# Antibody Fv variants against a HicA family toxin

The target is a bacterial HicA family toxin from a type II toxin-antitoxin system.

Target sequence: MTKSRKLLDRIRNNPKAVSFDDLDKALRDCGFTRRQPRGGSSHYFYTYGEQTLSVPYKRPYVREIYVKHALALIEQAMEEDV

Starting Fv, numbered sequentially along each chain: VH: EVQLVQSGAEVKKPGASVKVSCKASGYTFRYYFYHWVRQAPGQGLEWIGYIYPKYGWITYRRKFQGRVTMTADTSTSTVYMELSSLRSEDTAVYYCARGEPGTFPGTLAYWGQGTLVTVSS VL: DVQVTQSPSSLSASVGDRVTITCRSSQSVFNLLAKDLLSWYLHKPGKAPQLLIYEASTRASGVPDRFSGSGSGTDFTLTISSLQPEDFATYYCQQDGEPPSTFGQGTKVEIK

Every structure and binding effect described here is predicted by computation, and none is measured.

## VH R30K + VH Y52R

The mutant VH R30K + VH Y52R ranks lower than the starting design, which remains the current lead. One substitution keeps a positive charge in CDR-H1, and the other replaces an aromatic ring in CDR-H2 with a flexible cation. Neither this mutant nor the start can be placed reliably on the target, so contacts cannot explain the difference.

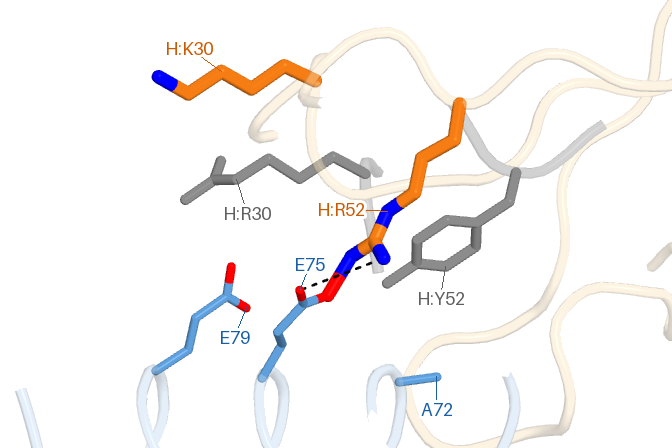
VH Y52R and VH R30K near target A72, E75 and E79, with old side chains in gray, new ones in orange and target residues in blue. Here and below, any dashes link polar atoms that lie close in one sampled model; the text counts only contacts that most of the models share.

## VH Y55K + VL P99I

VH Y55K + VL P99I is expected to hurt, and the start is kept. CDR-H2 trades a broad ring for a charged chain, while CDR-L3 loses the backbone restraint of proline. The binding mode is still uncertain, and the cost cannot be assigned to either change.

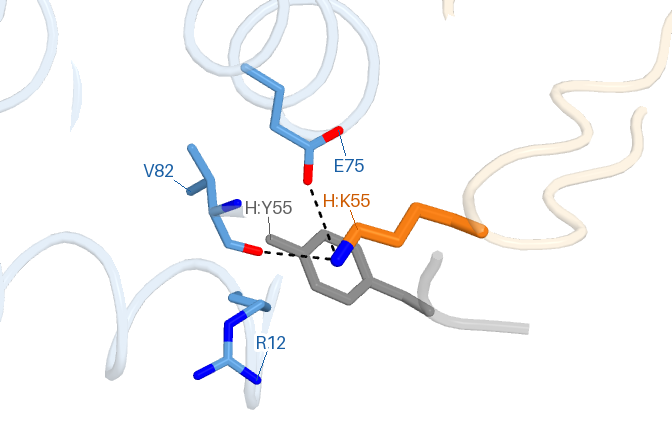
VH Y55K with target R12, E75 and V82.

## VH F33Q + VH W57Y

For VH F33Q + VH W57Y, the predicted effect is negative. Both substitutions reduce aromatic surface, through a polar amide in CDR-H1 and a smaller ring in CDR-H2. Less surface for packing is a possible cause, but there is no dependable model of the complex to check it against. Neither is retained.

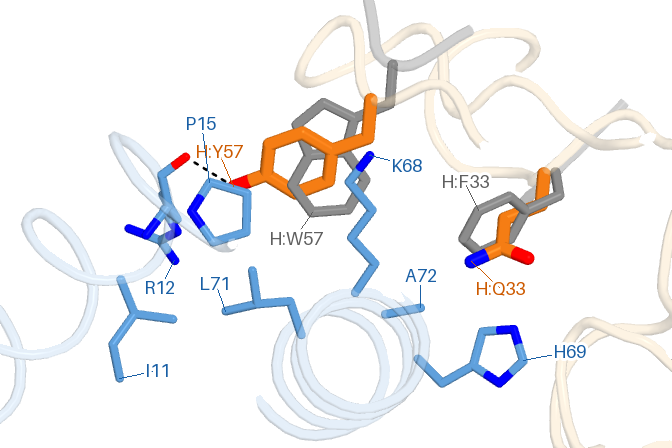
VH W57Y and VH F33Q among target R12, P15, K68, H69, L71 and A72.

## VH F33Y + VL L32I

VH F33Y + VL L32I comes out behind the start in the prediction and is dropped. The CDR-H1 ring gains a hydroxyl, and the branch of the CDR-L1 side chain moves closer to the backbone. The Fv again has no well-defined position on the target, leaving the result unexplained.

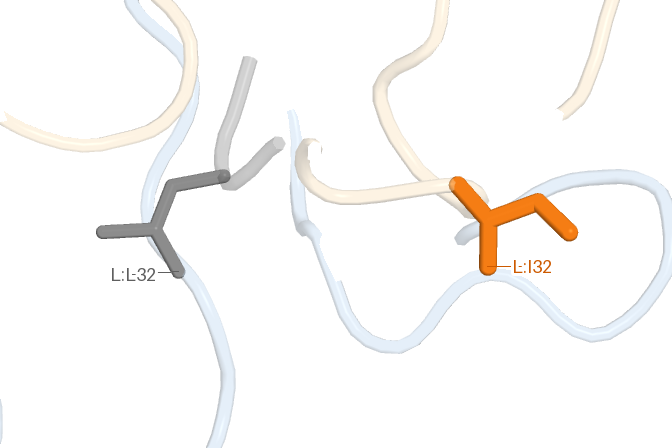
VL L32I, with the old binder overlaid on the new pose and no target residue near enough to draw.

## VH F33W + VL S101F

VH F33W + VL S101F ranks higher than the start. The complex is now defined well enough to read its contacts. VH W33 in CDR-H1 rests against target K68, and VL F101 in CDR-L3 just reaches target I65.

An indole offers a broad, electron-rich face that suits the long hydrocarbon stem and positive tip of lysine. Its size may be what phenylalanine, tyrosine and glutamine lack at VH position 33, although the new VL ring could also contribute. Both substitutions carry forward in the current lead.

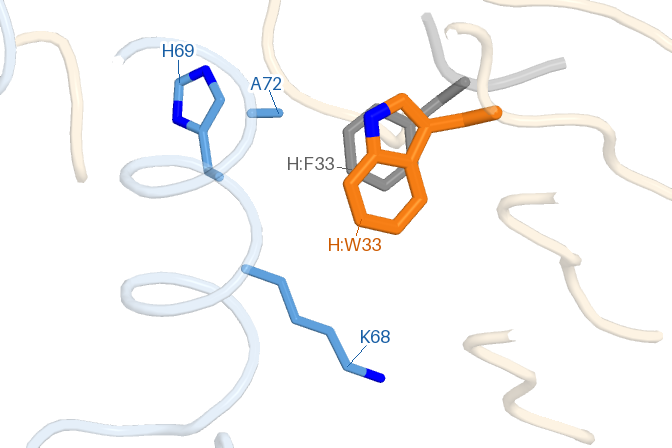
VH F33W beside target K68, H69 and A72.

## VL L32S + VL A34F

With VL L32S + VL A34F, the ranking is about unchanged. In the current lead, VL L32 lies against target L53, Y66 and H69 and forms a backbone-to-backbone hydrogen bond with target S54. Serine gives these up and only grazes target H43, S54, V55 and P56.

Further along CDR-L1, VL F34 keeps the alanine's contact with target F45 and extends to target S41. A gain there may offset a loss at VL position 32. The current lead stands.

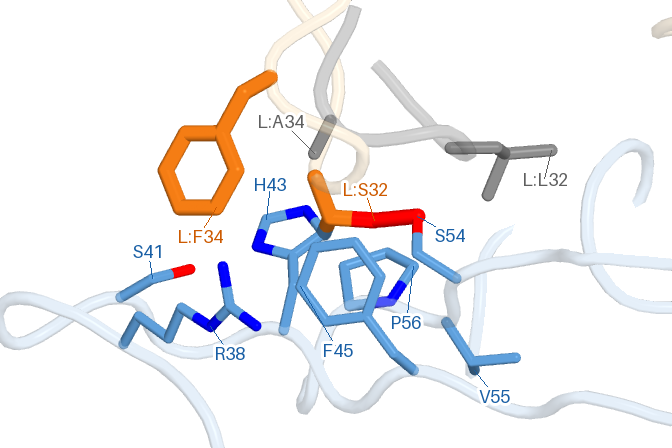
VL L32S and VL A34F near target S41, H43, F45, S54, V55 and P56, with the old binder overlaid on the new pose.

## VH Y52F + VL L33V

The predicted effect of VH Y52F + VL L33V is roughly neutral. Without its hydroxyl, VH residue 52 loses a hydrogen bond to target E75 and instead contacts target A72. VL L33 only brushes target T52 and H69, whereas valine sits against target Y66 and hydrogen-bonds through its backbone to target S54 and Y66.

Elsewhere, hydrogen bonds appear from the VH Y31 backbone to target Q76 and from VH Y55 to target E75. VH Y50 loses its contacts with target I65 and K68, and VH K54 its salt bridge with target E79. The exchanges appear to balance, and the pair is not kept.

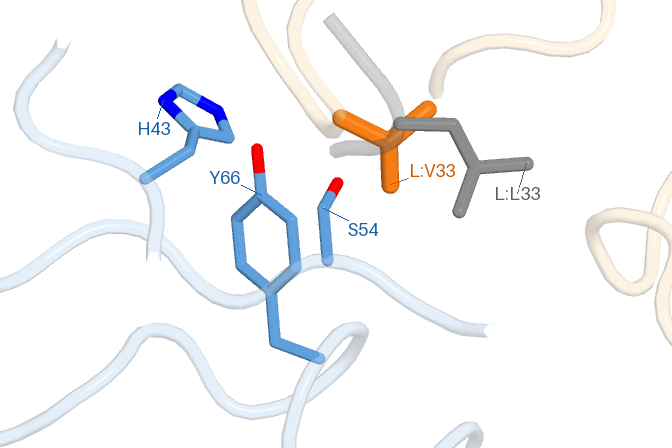
VL L33V with target H43, S54 and Y66, the old binder superimposed on the new pose.

## VH G102D + VL L32I

VH G102D + VL L32I comes out about level with the current lead, which stays in place. In CDR-H3, glycine skims target Q51, H69, L73 and Q76, and aspartate is similarly peripheral, near target T52 and L73.

VL I32 contacts target S54 but lacks the leucine's wider packing and backbone hydrogen bond, and VL A34 leaves target F45. Possible compensation comes from VH W33 reaching target I65, VH Y55 hydrogen-bonding to target E75, and VL F30 settling against target R63.

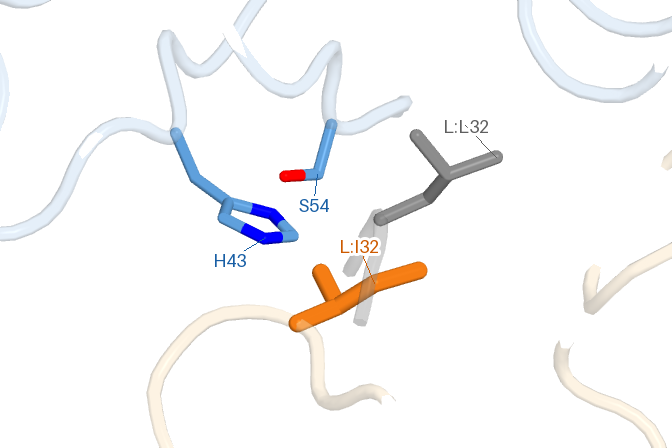
VL L32I beside target H43 and S54, with the old binder overlaid on the new pose.

## VH F29S + VH Y52F

VH F29S + VH Y52F is expected to make little difference. VH position 29 has no persistent target contact with either side chain. VH F52 again exchanges the hydrogen bond to target E75 for packing against target A72.

Target E75 also loses its salt bridge with VH K54 but gains a hydrogen bond from VH Y55. Both VH Y52F mutants show that new bond, suggesting that the neighboring tyrosine can cover for the missing hydroxyl. The current lead is unchanged.

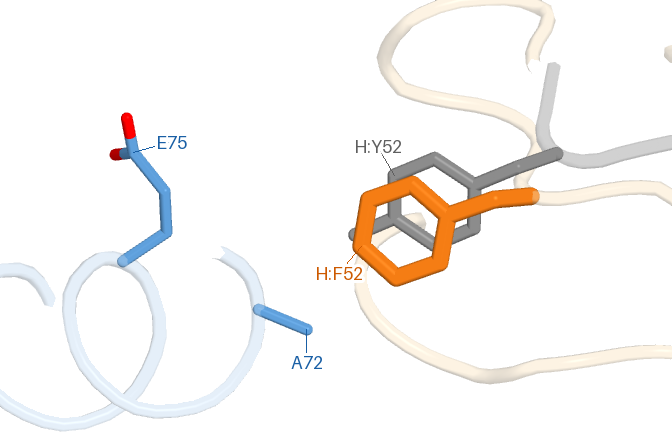
VH Y52F with target A72 and E75.

## VH Y55K + VL A34V

VH Y55K + VL A34V is predicted to destabilize the complex and is set aside. In the current lead, VH Y55 lies against target R12, L71 and E75, while VL A34 contacts target F45. The mutant can no longer be placed with confidence.

Lysine could in principle pair with target E75, but it removes a flat packing surface and brings positive charge near target R12. That reading fits both VH Y55K mutants, though neither isolates the substitution.

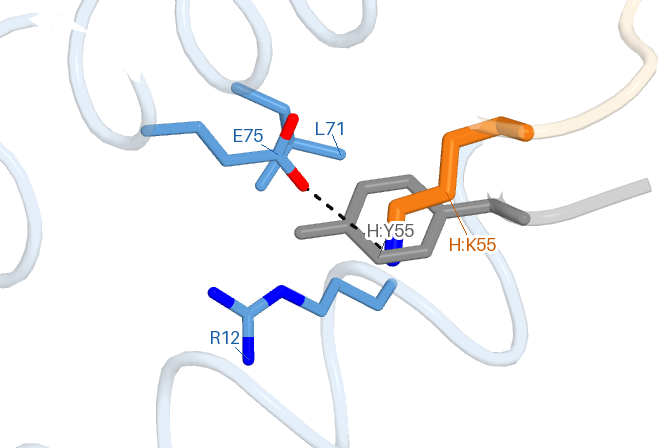
VH Y55K near target R12, L71 and E75.

## VH Y55M + VL E98K

VH Y55M + VL E98K ranks far lower, and the current lead is retained. The mutant has no reliable binding mode, so only the old contacts offer clues. Methionine is hydrophobic but cannot reproduce the ring that meets target R12, L71 and E75.

VL E98 in CDR-L3 lies against target R63 and forms a salt bridge with it. Lysine there would put like charges together, a plausible reason for the size of the drop, although the two effects cannot be separated.

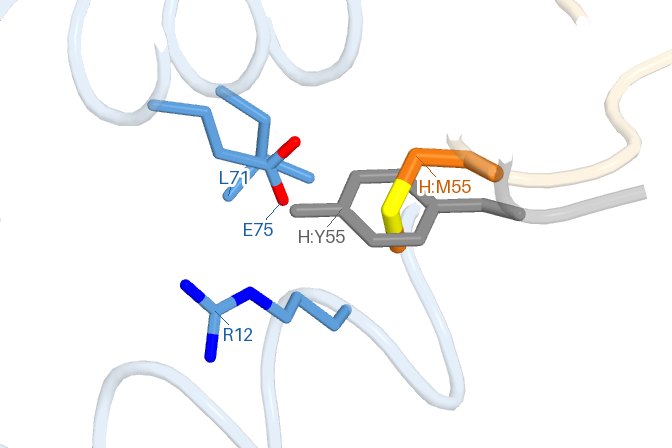
VH Y55M with target R12, L71 and E75.

## VH P101L + VL L32N

VH P101L + VL L32N comes out far ahead in the prediction. In CDR-H3, leucine packs against target Q76, which proline only grazes. In CDR-L1, asparagine gives up the leucine's packing against target L53, Y66 and H69 and hydrogen-bonds to target S54, including its backbone. A small amide that can both donate and accept hydrogen bonds suits the polar groups of this strand.

Nearby, VL F30 gains contact with target R63, and the VL N31 backbone bonds to target Y66, suggesting a better-seated loop. The hydrogen bond to target E75 passes from VH Y52 to VH Y55, while VH Y50 leaves target I65 and VL A34 leaves target F45. Either substitution may contribute, and this mutant becomes the current lead.

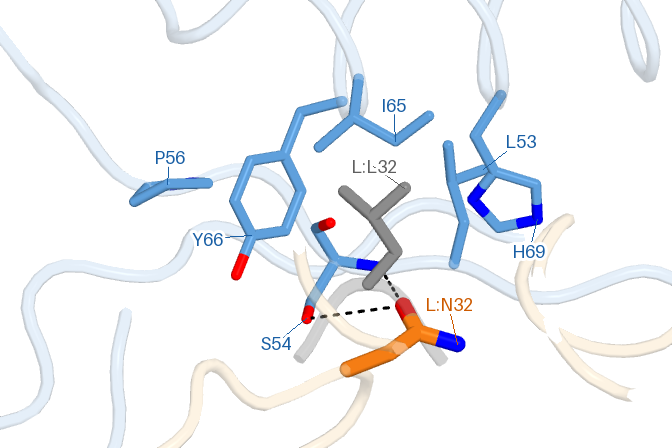
VL L32N among target L53, S54, P56, I65, Y66 and H69.

## VH P105I + VL N32Y

The predicted effect of VH P105I + VL N32Y is strongly negative. VH I105 contacts target I65 and H69 just as proline does. VL Y32 keeps a hydrogen bond to the target S54 backbone, adds another to target H69, and packs against target L53, S54, Y66 and H69. VH W33 also reaches target A72.

The losses fall on neighbors. VH F104 comes off target Y66, and the backbone hydrogen bonds from VL N31 to target Y66 and from VL L33 to target S54 disappear. The bulky tyrosine may displace its own loop, or removing proline may loosen CDR-H3. Neither substitution is kept.

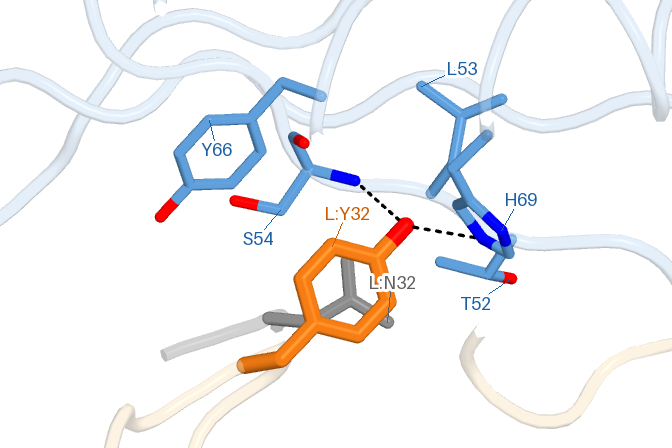
VL N32Y with target T52, L53, S54, Y66 and H69.

## VH L101P + VL E98D

VH L101P + VL E98D is predicted to stabilize the complex and becomes the current lead. The restored VH P101 has no lasting target contact, so the leucine's packing against target Q76 appears dispensable. This points to VL L32N as the likelier source of the earlier large gain.

VL D98 preserves the salt bridge with target R63 using a shorter side chain, which may cost less flexibility on binding. VH Y50 regains target I65, while VH R30 loses a salt bridge with target E79. These contacts do not settle which substitution helps.

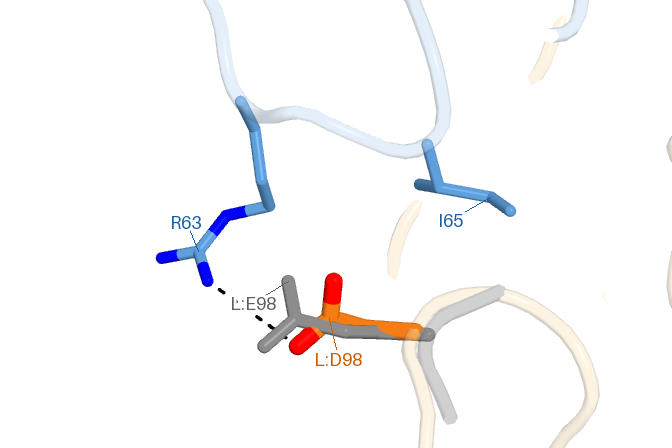
VL E98D beside target R63 and I65.

## VL L33I + VL D98E

VL L33I + VL D98E is expected to hurt considerably. In the current lead, VL L33 nestles against target F45, T52, L53 and S54, with a hydrogen bond from its backbone to target S54. Isoleucine makes no consistent contact. VL F30 also loses target R63 and Y66, and VL N31 its backbone bond to target Y66.

VL E98 still pairs with target R63, so the disruption centers on CDR-L1. Isoleucine's shape may fit poorly in this arrangement of the loop, although the return to glutamate may share the cost. Valine, branched in the same way, is tolerated in the earlier mutant carrying VL L32, so any such restriction seems to depend on context. The current lead stays.

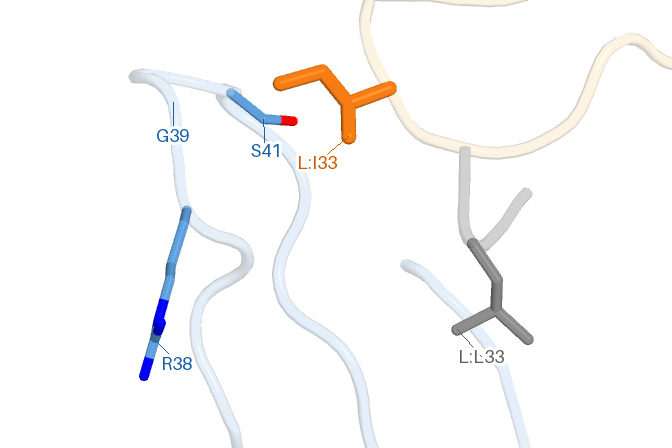
VL L33I near target R38, G39 and S41, with the old binder superimposed on the new pose.

## The final design and what the target favors

The best design of the series carries VH F33W + VL L32N + VL E98D + VL S101F. It ranks far higher than the start, and its interface is predicted with confidence.

Final sequence: VH: EVQLVQSGAEVKKPGASVKVSCKASGYTFRYYWYHWVRQAPGQGLEWIGYIYPKYGWITYRRKFQGRVTMTADTSTSTVYMELSSLRSEDTAVYYCARGEPGTFPGTLAYWGQGTLVTVSS VL: DVQVTQSPSSLSASVGDRVTITCRSSQSVFNNLAKDLLSWYLHKPGKAPQLLIYEASTRASGVPDRFSGSGSGTDFTLTISSLQPEDFATYYCQQDGDPPFTFGQGTKVEIK

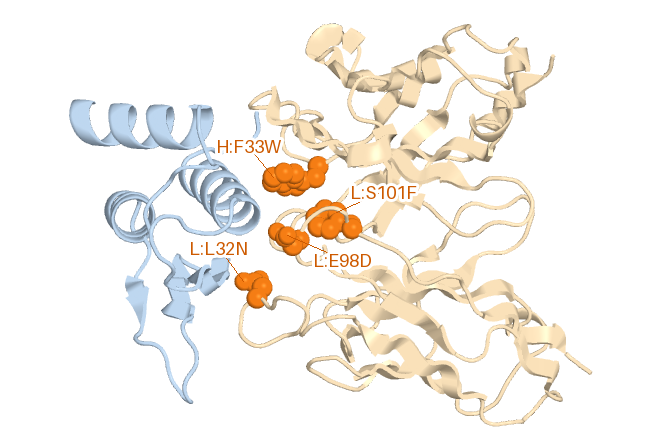
The whole final complex, with the target in pale blue, the binder in pale orange and side chains that differ from the start as orange spheres.

Over the target's helical face, the predictions favor broad aromatic side chains. VH W33 and VH W57 both meet target K68, while VH Y55 and VH W57 cover target R12 and L71. VH F104 and VH P105 lie against target I65 and H69, with VH Y50, VL P99 and VL F101 also gathered around target I65.

Polar partners complement this packing. VH Y50 hydrogen-bonds to target K68, VH Y31 to target E79, and VH Y52 to target E75, though that last hydroxyl appears optional. The modelled salt bridges call for a cation at VH position 54, facing target E75, and an acid at VL position 98, facing target R63, with aspartate in the best design.

At the target's strands, the predictions favor a closely fitted CDR-L1. A small amide at VL position 32 bonds to the target S54 backbone, and leucine at VL position 33 fits against target F45, T52 and L53. VL F30 and the VL N31 backbone link this loop to target Y66.

Because the substitutions come in pairs, the warnings are inferences. The predictions argue against removing the ring at VH position 55, shrinking the aromatics at VH positions 33 and 57, or placing a positive charge opposite target R63. They also disfavor the mutants with tyrosine at VL position 32 or isoleucine at VL position 33, both of which lose CDR-L1 backbone hydrogen bonds. A side chain is best judged by what happens to its neighbors' contacts as well as its own.